# A helical minibinder against ribosomal protein bL21

The site on bL21, a protein of the bacterial large ribosomal subunit, posed a problem of mixed chemistry. Its strands carried nonpolar side chains close to an arginine, a tyrosine and a glutamine, while the adjoining loops offered backbone groups for hydrogen bonding. A binder had to cover the greasy patches and accommodate their polar neighbours at the same time.

Target sequence: MYAVIKTGGKQYRVQEGDILKIEELTAEVGSKVDFSEVLMLADGDKVTCGSPFLAKTSVQAEVVAHGRHKKIKIIKFRRRKHHMKQMGHRQNFTQIKITAINK

Starting binder, 79 residues: GFEEEVRLVRRLMEKTFRKYGLPPNFIYDFVADVAEATMEARSDSEALADYFIIFTEFGLSNETAAKVALDLLRELNAQ

Folding the sequences together gives this model.
Amino acid sequence: MYAVIKTGGKQYRVQEGDILKIEELTAEVGSKVDFSEVLMLADGDKVTCGSPFLAKTSVQAEVVAHGRHKKIKIIKFRRRKHHMKQMGHRQNFTQIKITAINK
Amino acid sequence: GFEEEVRLVRRLMEKTFRKYGLPPNFIYDFVADVAEATMEARSDSEALADYFIIFTEFGLSNETAAKVALDLLRELNAQ
């Protein structure tokens, strides 16, 4: 089961156990965070979407680290507008581990 | 390969966009991203989530993005 969350103005595909870098949060390393802005759940071929957010749905995570993006890796294949935007801008990030998707 | 996947995805995106009355002329801006998501997905739910993100970033409403993503997945699985 996957969810799409919105945080820091960006969307992320997440599954329980995933470790990912997101837009920086102020929470300390080791603290637990909840994401209530859940746009969508996908479970097999079943999709539930919010208007704009799903009620009674949250994604729990733990803060693993904070950092700053290194130089963008050059990809030999075509990049879309979203990757080009990332290449021109270095951002601070928070690394999180997804601990639960509560529906 | 990838080029063949892009052709297939483009055709199926054109079909599904037409079904929902969506303009097809912007498909070229993100068909490669959809094809990459299709080839890399390890499950239907992973693909659906990625399609949803791509389509909502394109500007589709959550509801329309979900419907188009699901129809696209079904078309791809029928190949």

The starting binder laid helix 3 across the target's strands, with helix 4 reaching the loop around the target's P52. Every structure and binding effect described here came from computation, and none was measured. Each mutant carried one swap in the binder and was compared with the running best.

## The loops around target P52 and G44

N62Q, on helix 4, was predicted to boost binding. The asparagine had rested against the target's C49 and hydrogen-bonded to the backbone of G50 and P52. Glutamine kept those bonds and traded C49 for contact with L39 and P52. Its extra methylene probably let it cover more nonpolar surface while the amide stayed anchored. This mutant became the running best.

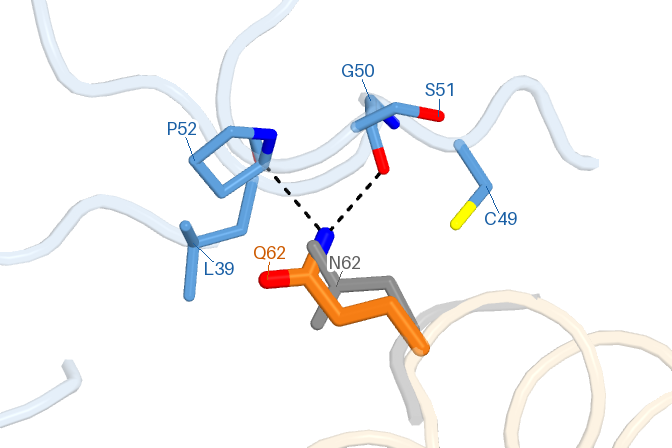
N62Q beside target L39 and the stretch from C49 to P52, with the old side chain in gray, the new one in orange and target residues in blue. Throughout, dashed lines are the polar contacts of just the one model drawn; some don't hold up in repeat predictions, and the text doesn't count them.

For S45R, on helix 3, the prediction was a large loss of binding. Serine had nestled against the target's A42, D43 and G44, forming a hydrogen bond from its own backbone to that of G44. Arginine reached Y2 but lost both that bond and the D43 contact. A long side chain apparently prevented the close approach of the two backbones.

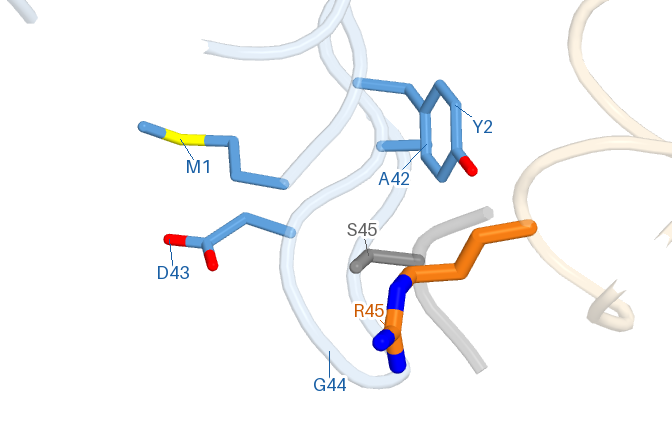
S45R with target Y2, A42, D43 and G44.

Q62R was predicted to be severely damaging. Arginine still touched the target's L39 and bonded to the backbone of P52, but it gave up the G50 bond and the snug fit against P52. It also brought a positive charge near the target's K6, so repulsion may have compounded the poorer fit.

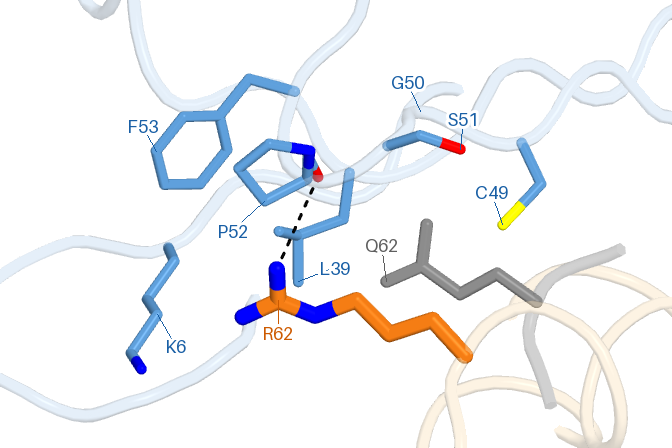
Q62R among target K6, L39, G50 and P52.

## Around target R13 and along helices 3 and 4

Shortening an acid on helix 3, E46D, was predicted to diminish binding sharply. Glutamate had lain against the target's Y2 and R13, hydrogen-bonding to the tyrosine and forming a salt bridge with the arginine. Aspartate retained the salt bridge and touched both residues, but lost the bond to Y2, and the binder's S45 shifted its contacts with target G44. Charge pairing was evidently not enough, perhaps because the shorter side chain fitted this spot poorly.

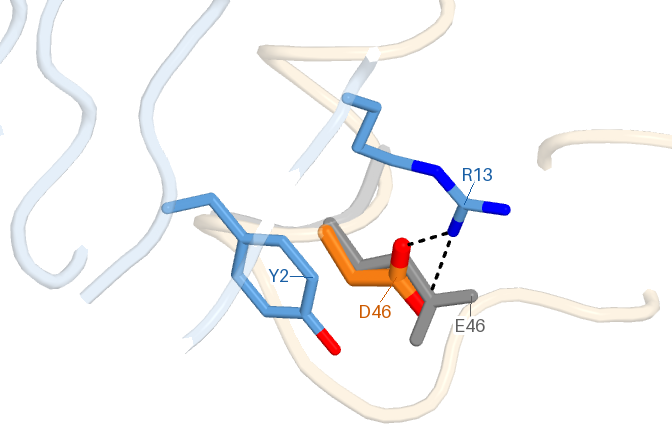
E46D next to target Y2 and R13.

One helical turn along, D50Q left predicted binding essentially unchanged. Aspartate had formed a salt bridge with the target's R13, whereas glutamine stayed against the arginine and hydrogen-bonded to it. A neutral partner could apparently stand in for the acid, though the running best kept D50.

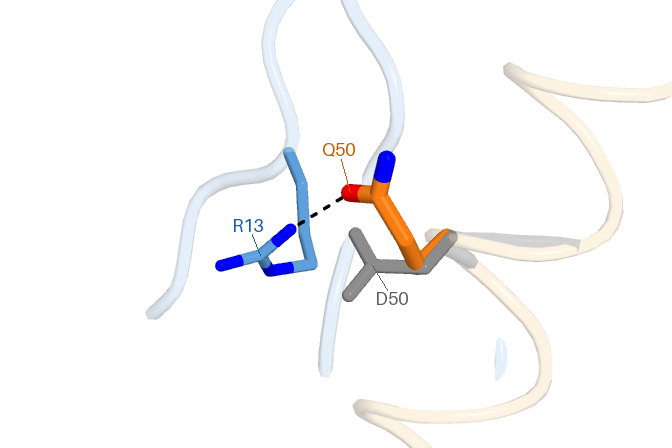
D50Q facing target R13.

S45E was predicted to be damaging. Glutamate preserved the serine's contacts, added the target's Y2 and hydrogen-bonded to the backbone of M1 and G44. However, the direct link between backbones disappeared, and the new carboxylate lay near the target's acidic D43. Since side chains of either charge had now fared worse, serine's small size seemed to be what suited this position.

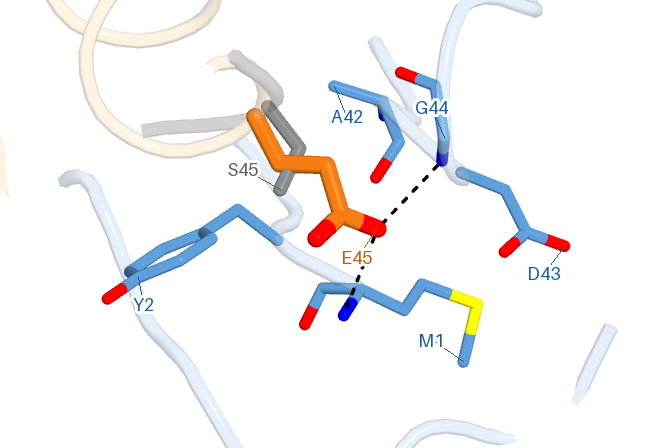
S45E with target M1, Y2, D43 and G44.

On helix 4, L73A was predicted to diminish binding. Neither leucine nor alanine made lasting contact with the target, so the interface offered no explanation. The larger side chain may have helped to hold the binder's own helices together.

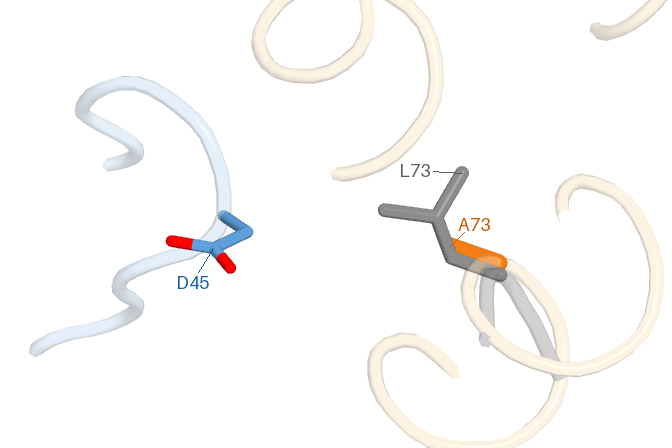
L73A and target D45.

E57R, on helix 3, was predicted to be tolerated, with no net change. Glutamate had only grazed the target's Q11, and arginine found no steady partner. The binder's I53 also lost its contact with Q11, at no evident cost, and the swap was not carried forward.

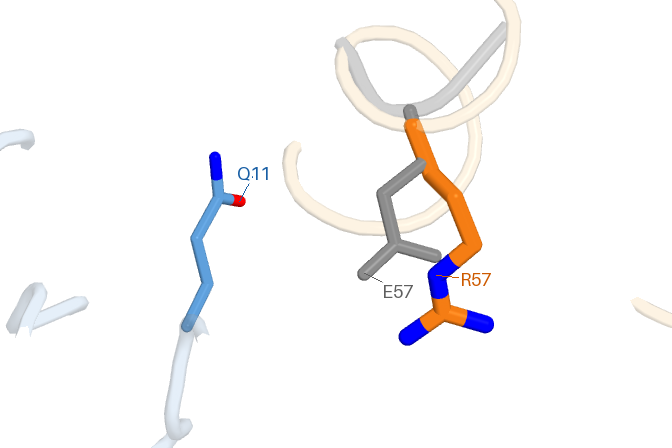
E57R near target Q11.

With D50N, predicted binding fell. Like glutamine before it, asparagine replaced the salt bridge to the target's R13 with a hydrogen bond, so lost charge alone could not account for the result. The contacts did not distinguish the two amides, although glutamine's longer reach and greater preference for helices might have offset a loss that asparagine could not.

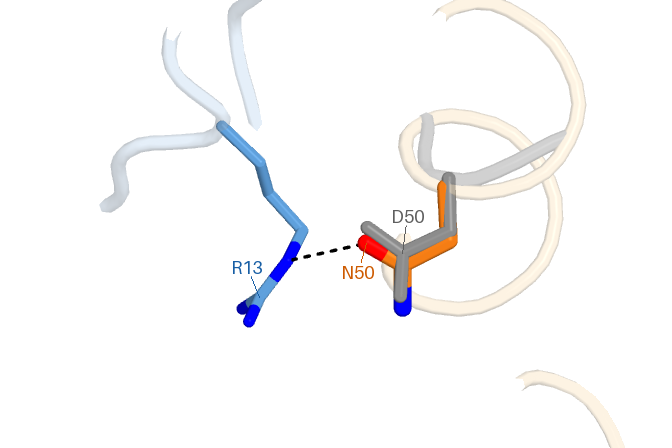
D50N facing target R13.

L73M had a neutral predicted effect and was not retained. Methionine reached the target's D45, which leucine had not steadily touched, but gained nothing by it. Taken with the alanine mutant, this suggested that nonpolar bulk mattered more here than contact with the target.

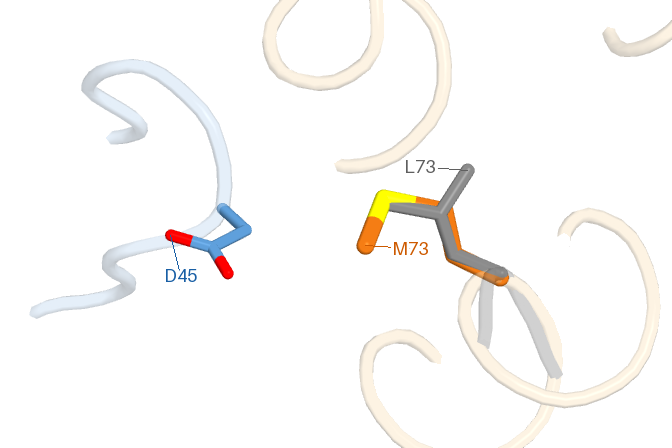
L73M and target D45.

E46H was predicted to be advantageous. Histidine remained against the target's Y2 and R13, with a hydrogen bond to R13 in place of glutamate's salt bridge and bond to Y2. Neither of those earlier interactions was therefore indispensable. A flat imidazole may have fitted against the tyrosine ring and guanidinium group better than either acid, with the short aspartate covering them least well. This mutant, carrying N62Q/E46H, became the running best.

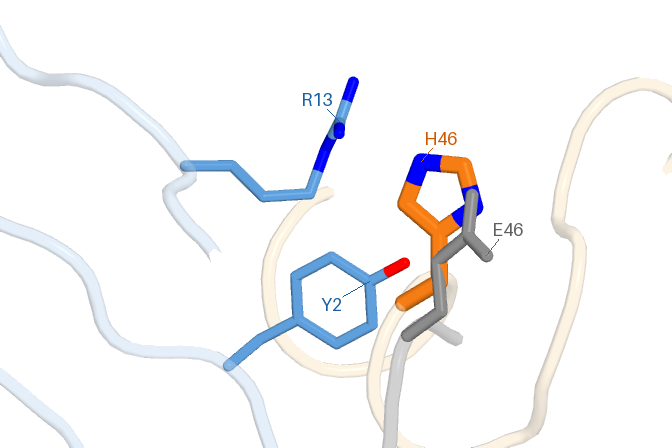
E46H next to target Y2 and R13.

## Helix 4, helix 1 and a binder loop

N77Q, near the end of helix 4, made no appreciable difference to predicted binding. Neither amide engaged the target. The binder's L70 came into contact with the target's V47 in this model, without any accompanying benefit.

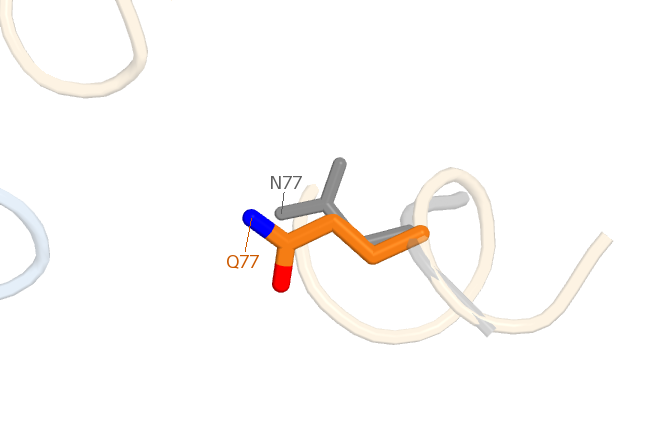
N77Q, with no target residue close enough to be drawn.

The charge reversal E14R, on helix 1, was predicted to be tolerated, neither helping nor harming. Both side chains lacked a persistent partner on the target, which probably explained why the sign of the charge mattered so little.

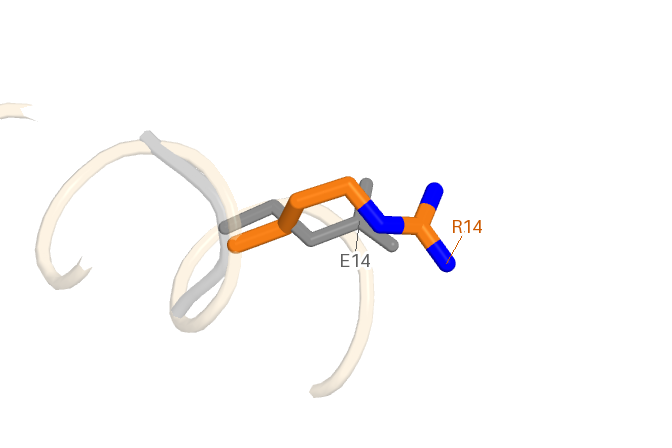
E14R, with no target residue within drawing range.

Predicted binding also held level with R42K, in a binder loop. Lysine preserved the positive charge and, like arginine, made no sustained contact with the target. None of these three swaps entered the running best.

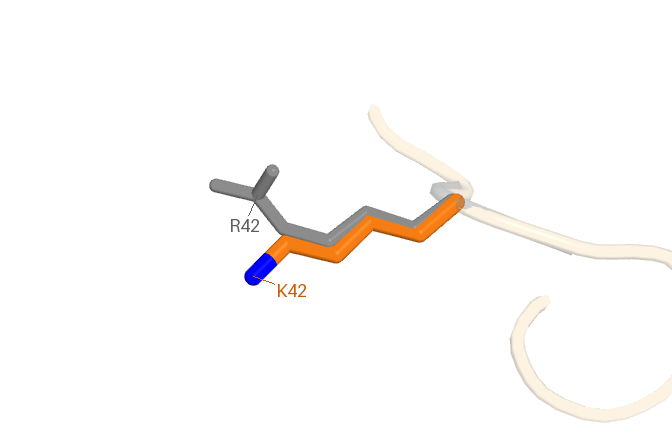
R42K, with no target residue near enough to appear.

## Helix 3 over target V47 and V4

L48Y was predicted to diminish binding greatly. Leucine had sat against the target's D45 and V47, while tyrosine kept V47 and exchanged D45 for M40. The binder's nearby S45 lost its contacts with target D43 and G44, including the bond between backbones. The ring seemed to have levered this part of the helix away from the loop.

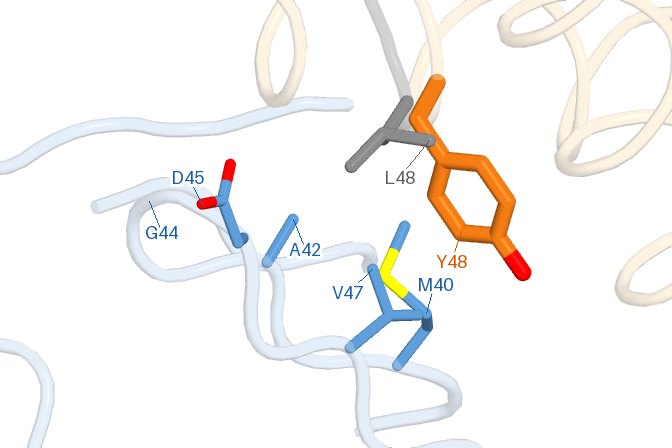
L48Y among target M40, G44, D45 and V47.

A heavy loss of binding was predicted for L48W as well. Of leucine's partners on the target, tryptophan retained only V47. The binder's S45 again lost its close fit against D43 and G44, touching Y2 instead and replacing the bond between backbones with a different hydrogen bond to G44. Both aromatic residues appeared too bulky for the space that leucine occupied.

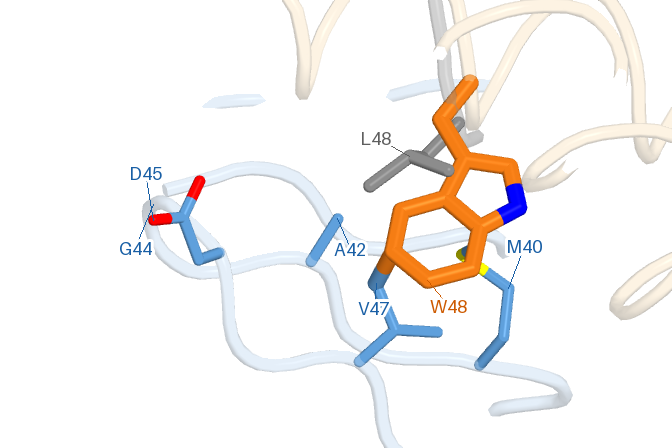
L48W among target M40, G44, D45 and V47.

I53T was predicted to be highly damaging. Isoleucine had spanned the target's V4, Q11, Y12 and R13, whereas threonine merely brushed V4 and Q11. The smaller, more polar side chain probably left this strand surface poorly covered, and a new contact between binder L70 and target V47 did not compensate.

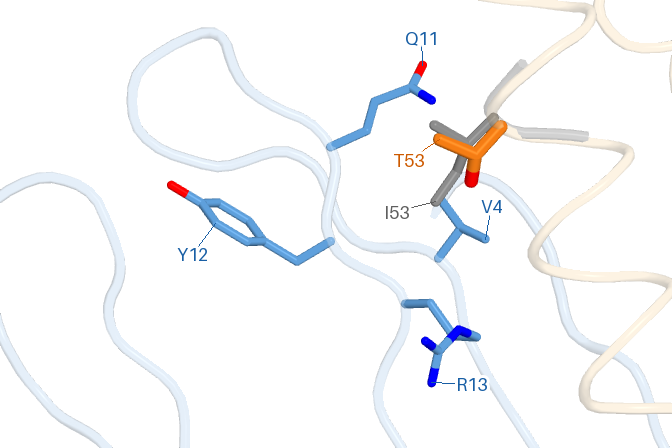
I53T over target V4, Q11, Y12 and R13.

## The complex as a whole

The best design overall was N62Q/E46H. It was predicted to bind far better than the starting binder, and its interface was modelled with confidence.

Final binder: GFEEEVRLVRRLMEKTFRKYGLPPNFIYDFVADVAEATMEARSDSHALADYFIIFTEFGLSQETAAKVALDLLRELNAQ

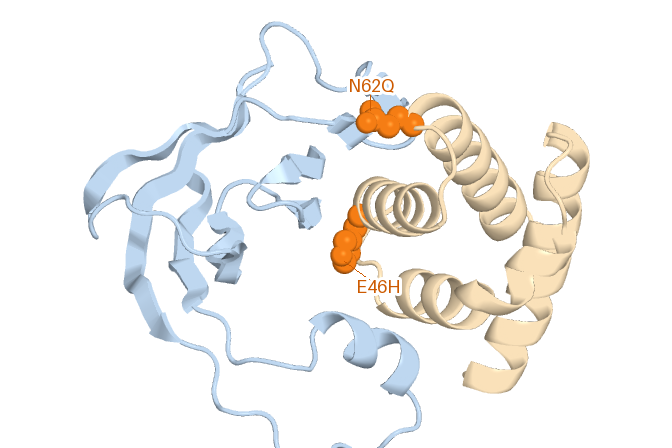
The final complex, with the target in pale blue, the binder in pale orange and the side chains changed by N62Q/E46H as orange spheres.

The predictions favored a binder with a well-fitted nonpolar centre: isoleucine at 53 over target V4 and its neighbours, and leucine at 48 against V47. Binder F52 lay on target V4, L39 and M40, A49 on R13 and A66 on C49, while T56 hydrogen-bonded to Q11, although none of these positions was varied.

Around that centre, the models preferred a small serine at 45 to meet the target's G44 backbone, histidine at 46 against Y2 and R13, and aspartate or glutamine at 50 beside R13. At 62 they favored glutamine, which bonded to the G50 and P52 backbone while covering L39. They disfavored long charged side chains at 45, aspartate at 46, aromatic rings at 48, asparagine at 50, a small polar residue at 53, arginine at 62 near target K6, and trimming the nonpolar side chain at 73 to alanine.